Reshaping a minibinder for a bacterial helix-turn-helix protein

The target is a bacterial helix-turn-helix domain-containing protein: MNDLNQMRLLTIKEVSEMIQAKPATIYQWAETGVIPCFKLNGLLRFSEDDILAWIKNCKKESYLEYNTLADRRPRKGG

The starting binder is an 88-residue minibinder: SRRERALERIRFLLAIGADYILTAREQLADGDDVDDVEEDVRETFAMARRRIREFGRDVSGREARRFLRERRRLRRAAFEVVAAARAQ

Structure prediction before any mutation:
């Protein structure tokens, strides 16, 4: 019903505070396509829902790679 | 094409630089440590330089130099933000 309350766009600073990563790191992730983002007329914004989903997906991948290097690299050729 | 993809990546790197100027202002307005902000600015623009040089191999040399000049302009603006905060 109230979709505007669920479509919160975050700045780099807000994402940095949410996930406790430096802005420089998040910019690097955005440039390489690791973290979902929006380009709005030269500004970077992040959907809160997309970030939460992204965190949840990263958590699952870390679990599968228990005690080893976790990464978004393609692990299969097919 | 390879050239079009390179231009897209370079434009995104420049957008990151421009966005970081605003981010640095927000951090400093919130009382973040100036040294930490300066380090973040330095890291972000160093990454941008490396990537623009990398993708620049797929554009003309004149274009690559123009993009690197724009990156330097944005970096200078970001450090002016830091310098203003240090003068406070």
């Amino acid at each position: 019903m109230n979709d505007l309350n669920q479509m919160r766009l975050l700045t780099i600073k807000e994402v940095s505070e949410m996930i406790q990563a430096k802005p420089a790191t998040i910019y690097q992730w955005a440039e390489t396509g690791v973290i979902p983002c929006f380009k709005l007329n030269g500004l970077l914004r992040f959907s809160e829902d997309d970030i939460l989903a992204w965190i949840k997906n990263c958590k699952k991948e870390s679990y599968l790679e228990y005690n080893t290097l976790a990464d978004r690299r393609p692990r299969k050729g097919g | 094409s390879r050239r079009e993809r390179a231009l897209e990546r370079i434009r995104f790197l420049l957008a990151i630089g421009a966005d970081y100027i605003l981010t640095a202002r927000e951090q400093l307005a919130d009382g973040d440590d100036v040294d930490d902000v300066e380090e973040d600015v330095r890291e972000t623009f160093a990454m941008a330089r490396r990537r623009i040089r990398e993708f620049g191999r797929d554009v003309s040399g004149r274009e690559a130099r123009r993009f690197l000049r724009e990156r330097r302009r944005l970096r200078r603006a970001a450090f002016e933000v830091v310098a203003a905060a240090r003068a406070q």

Every structure and every change in binding here is computed rather than measured.

The binder's D19 rests against the target's Y27 and L44, hydrogen bonds to Y27 and the L44 backbone, and forms a salt bridge with R45. If D19I were the only change, would predicted binding stay the same? No, it falls sharply, and the starting binder remains the running best. No reliable complex emerges, probably because isoleucine cannot supply those polar bonds.

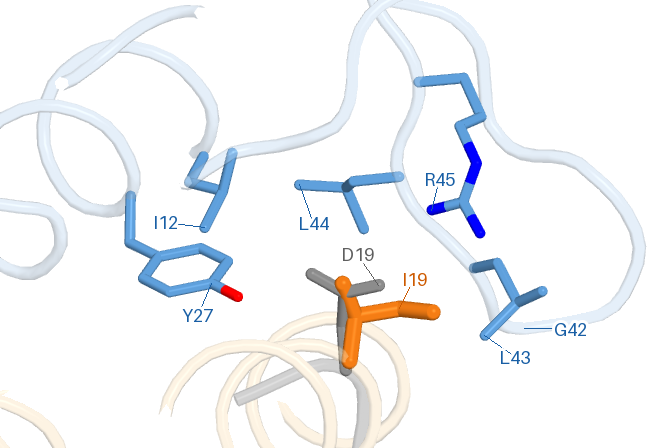
D19I overlaid on the earlier pose, with the old side chain gray, the new one orange, and target residues including Y27, L44 and R45 blue. Dashes in these pictures mark polar contacts in a single prediction; only those that persist from model to model count as bonds in the text.

Binder R9 holds target E31 through a salt bridge and a backbone hydrogen bond, while binder F55 only grazes it. Is binding predicted to improve with R9N+F55Q? No, it is far worse. Neither new residue keeps a steady contact. Losing arginine's charge and reach seems the likelier cause, though the substitutions are not tested separately.

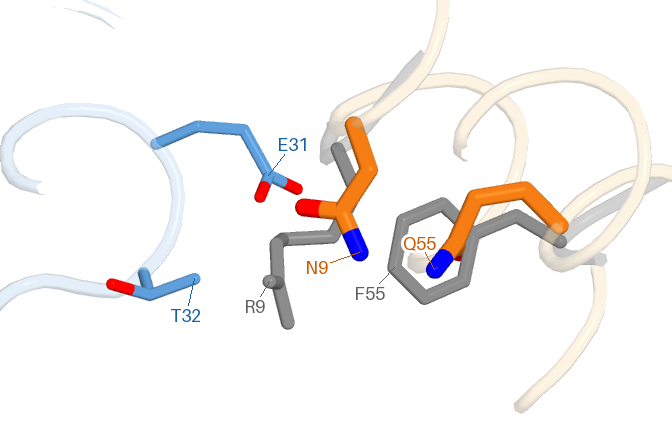
R9N+F55Q beside target E31 and T32.

D30S+R51F replaces two binder residues that form salt bridges, D30 with target K13 and R51 with target E31. Is the predicted effect on affinity positive, negative or null? Negative. S30 loses touch with the target, F51 settles against target T32, and binder R9 releases E31. The added packing apparently cannot repay the lost charge pairs.

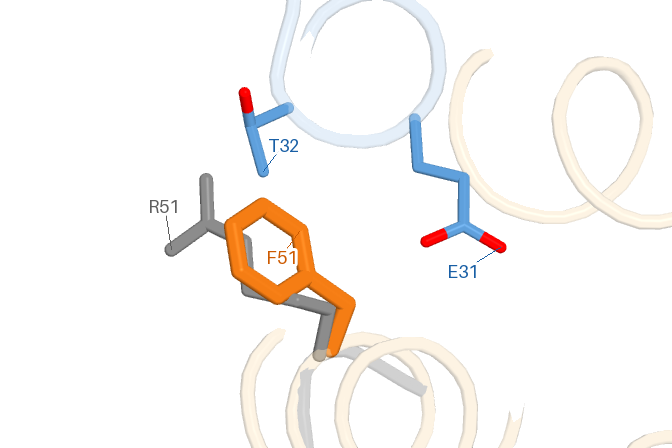
R51F near target E31 and T32, with the old binder overlaid on the new pose.

Binder F12 nestles among target A30, E31, K39 and L44, and binder E26 lies against target K13. Would I regret ordering F12M+E26K? Probably, since predicted binding is much worse. The binder cannot be placed with confidence. Methionine may fill the ring's space poorly, and lysine may repel K13.

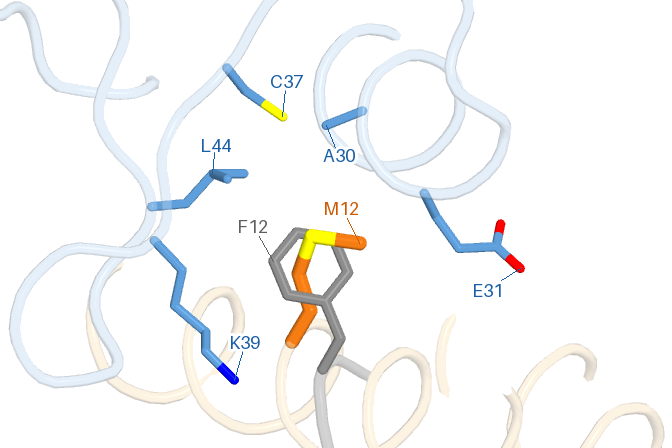
F12M among target A30, E31, C37, K39 and L44.

Binder E8 has no lasting contact with the target. With E8D alone, would predicted binding hold steady? Yes, it stays about the same. Aspartate keeps the charge and likewise stays clear of the target, so there seems little to gain or lose. The running best is still the starting binder.

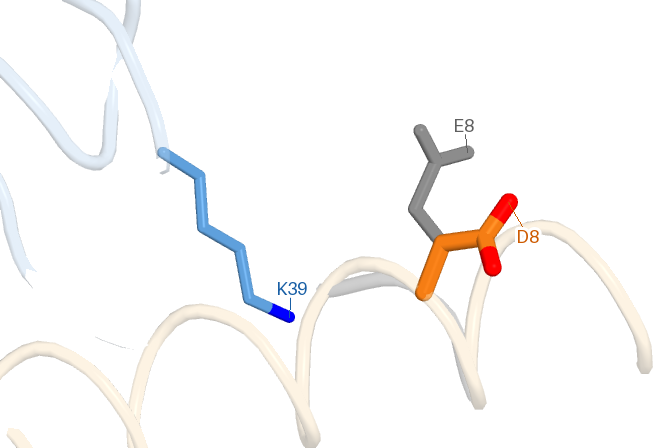
E8D with target K39.

Binder M47, on the second helix, only brushes target Y27 and Q28. Does M47Y give better predicted binding? Yes, and this design becomes the running best. The tyrosine lies against target Q28 and E31 and hydrogen bonds to E31. Its ring and hydroxyl appear to turn a marginal position into a useful one.

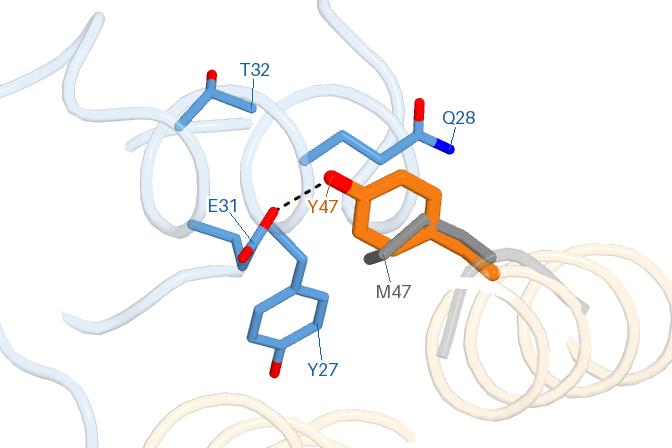
M47Y beside target Y27, Q28 and E31.

Binder L13 leans on target E31, and binder L22 just reaches target L43. Is the predicted effect of L13R+L22I positive, negative or null? Strongly negative. R13 gains a salt bridge to E31, but binder R9 loses both its bonds there, and I22 makes no stable contact. The two arginines may be competing for one glutamate.

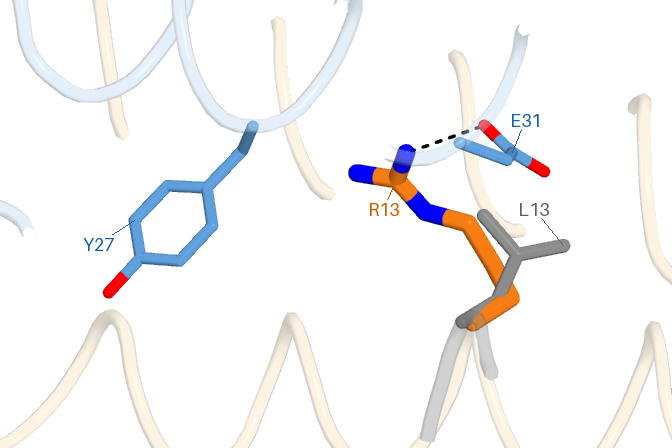
L13R near target Y27 and E31.

D19G+E26Q changes the binder's aspartate bonded to target Y27, L44 and R45, along with its glutamate beside target K13. Is this an order I'd regret? Probably, as computed binding drops steeply. G19 merely skims target G42 and L43, Q26 disengages, and binder F12 loses some packing. With no side chain, glycine presumably cannot anchor the helix as aspartate does.

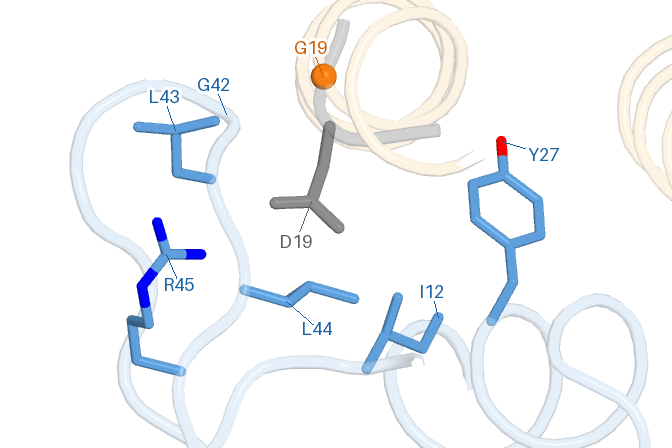
D19G with target Y27, G42, L43, L44 and R45.

Binder I16 sits against target Y27, E31 and L44, while binder F55 lightly touches E31. If I16V+F55W were the only difference from the running best, would predicted binding be unchanged? No, it decreases. W55 hydrogen bonds to E31, but the shorter V16 no longer reaches it. Binder R9 also loses E31, and binder D19 loses its hydrogen bond to Y27, losses that plausibly outweigh the gains.

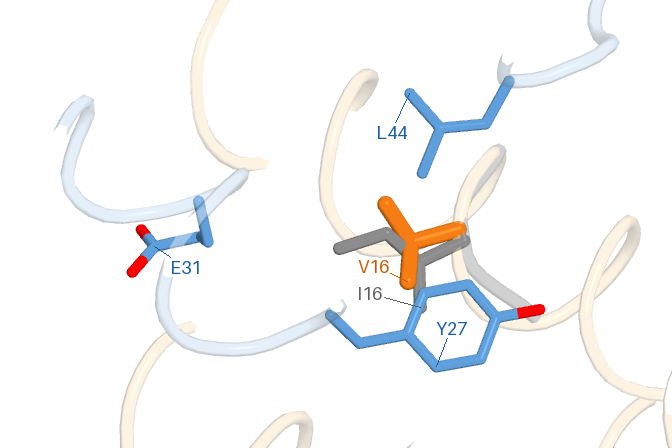
I16V among target Y27, E31 and L44.

D19Y puts an aromatic ring where the binder's aspartate joins target Y27, L44 and R45. Is the binder expected to bind better? No, far worse. Y19 meets target I12 and L43 and hydrogen bonds to R45, but the salt bridge and the bonds to Y27 and L44 are gone. The site seems to need a compact, charged hydrogen bond acceptor.

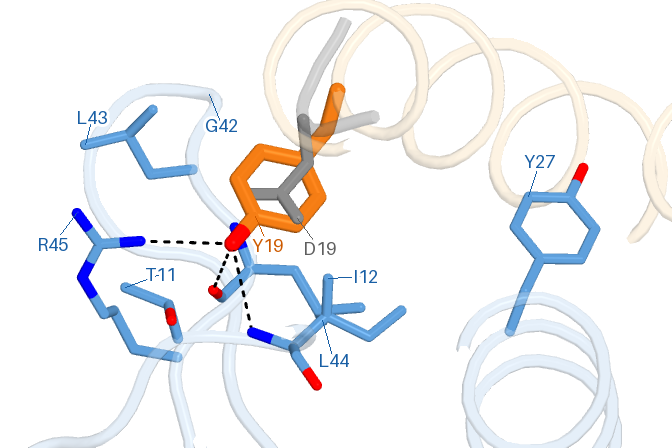
D19Y with target I12, Y27, L43, L44 and R45.

F12M+D19L replaces both the binder's ring against target A30, E31, C37, K39 and L44 and its link to target Y27, L44 and R45. Does modelled affinity rise, fall or hold? It falls a long way. There is no dependable bound structure to inspect, but leucine, like the other replacements for D19, lacks the carboxylate that probably secures this site.

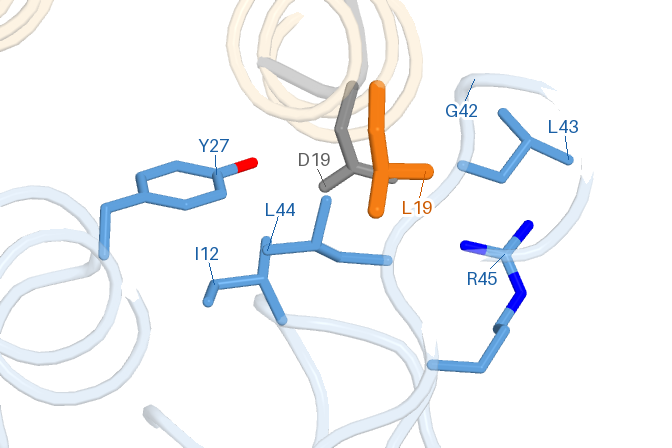
D19L overlaid on the earlier pose, near target Y27, L44 and R45.

Binder A18 makes no consistent contact with the target. Would ordering A18E be cause for regret? Not really, because predicted binding is about the same. The glutamate only grazes target G42, apparently too lightly to matter. It is not kept, so the running best still carries only M47Y.

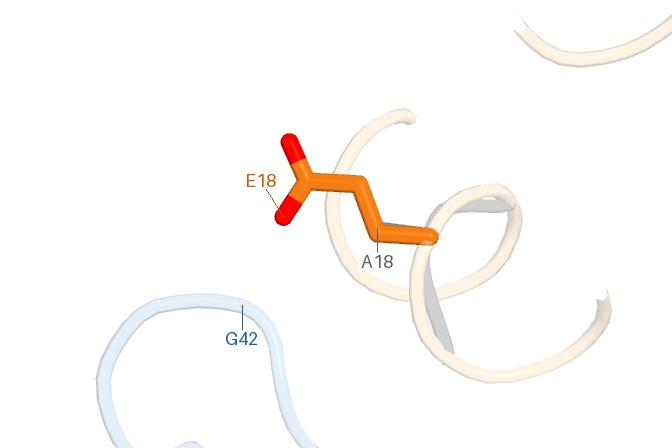
A18E beside target G42.

Binder T23 touches target I12 and hydrogen bonds to target Y27, while V81, on the binder's third helix, has no steady target partner. Would T23L+V81A leave predicted binding as it is? No, it weakens. A81 stays uninvolved and L23 presses against target I12 and P23, but binder Y20 loses its packing with P23, as do binder Q27 and D30 with target K13. The bulkier leucine may be propping its neighbours away.

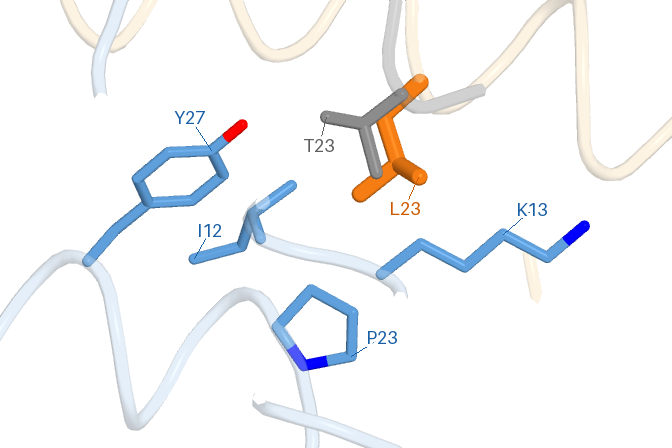
T23L among target I12, K13, P23 and Y27.

L22V+T23G shrinks two adjacent binder residues, one skimming target L43 and the other contacting target I12 and Y27. Is predicted binding any better? Yes, and both substitutions join the running best. V22 still brushes L43, while G23 scarcely meets I12 and gives up the hydrogen bond to Y27. The contacts do not explain the gain, though less bulk might let the helix sit more comfortably.

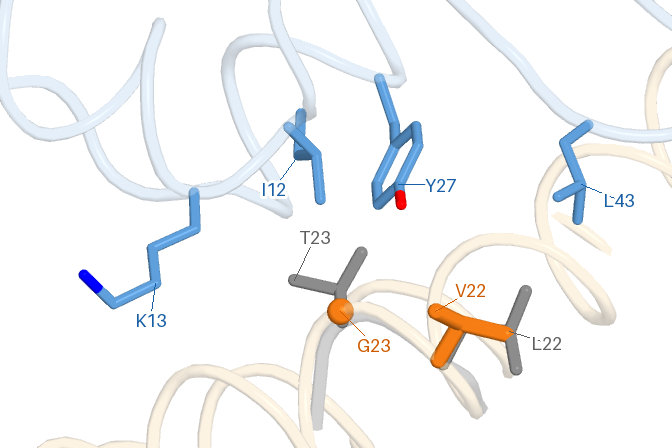
L22V+T23G near target I12, K13, Y27 and L43.

Binder Y20 lies against target P23 and Y27, with a backbone hydrogen bond to the latter, and binder Q27 touches target K13. Is the computed effect of Y20M+Q27M on affinity positive, negative or null? Positive, so both are carried forward. M20 keeps the contacts with target Y27, and binder M27 spans K13 and P23. Binder D32 and E39 also gain salt bridges to target K13 and K22, respectively. The flexible methionines may allow a closer fit, but neither can be credited alone.

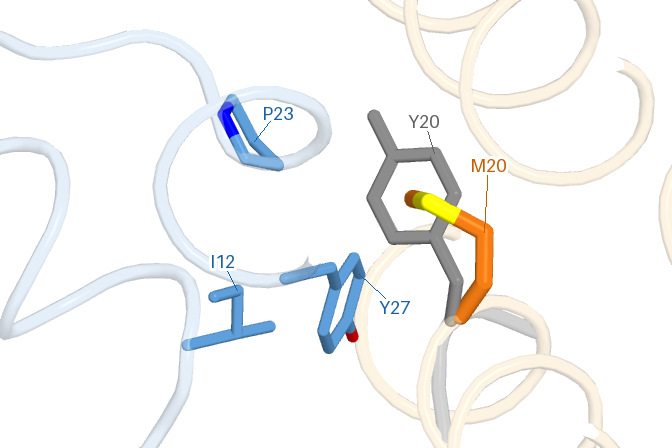
Y20M beside target I12, P23 and Y27.

Binder F12 covers target A30, E31, C37, K39 and L44, and binder D30 pairs with target K13. Would I be sorry to have ordered F12R+D30W? Probably, as predicted binding is far worse, and the running best stands. No trustworthy pose is found. Putting a charge into a partly nonpolar patch while removing a salt bridge could hurt at both sites.

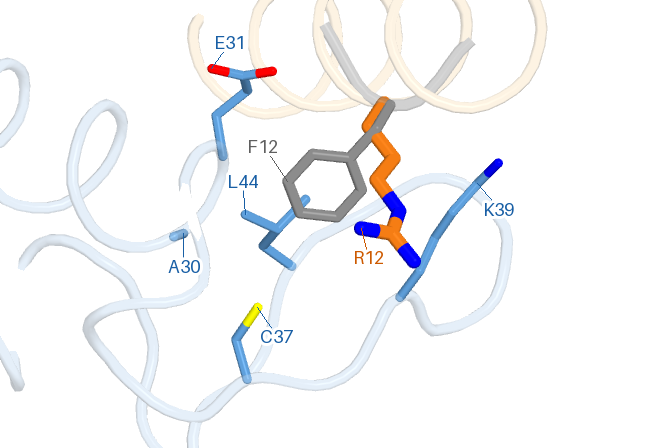
F12R overlaid on the earlier pose, among target A30, E31, C37, K39 and L44.

The best design overall carries Y20M+L22V+T23G+Q27M+M47Y and is predicted to bind far better than the starting binder: SRRERALERIRFLLAIGADMIVGAREMLADGDDVDDVEEDVRETFAYARRRIREFGRDVSGREARRFLRERRRLRRAAFEVVAAARAQ

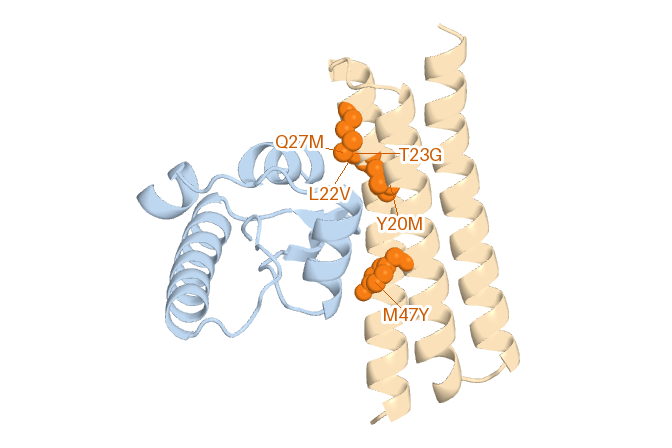
The final complex, with the target pale blue, the binder pale orange and the side chains that differ from the start as orange spheres.

The predictions favor a binder with aspartate at position 19 to engage target Y27, L44 and R45. They also appear to favor phenylalanine at 12 and isoleucine at 16 for packing, although these change only alongside other positions. Around target E31, they favor binder arginines at 9 and 51 and a tyrosine at 47, the only substitution shown to help on its own. Further along the first helix, the preferred pairs are valine and glycine at 22 and 23, and methionines at 20 and 27. Acidic binder residues at 30, 32, 39 and 43 complement target K13 and K22.

The predictions argue against replacing the binder's D19, adding bulk at position 23, or trading salt bridges for aromatic packing. A new contact with target E31 also deserves caution if it displaces binder R9, since every design seen to lose that pairing is predicted to bind worse.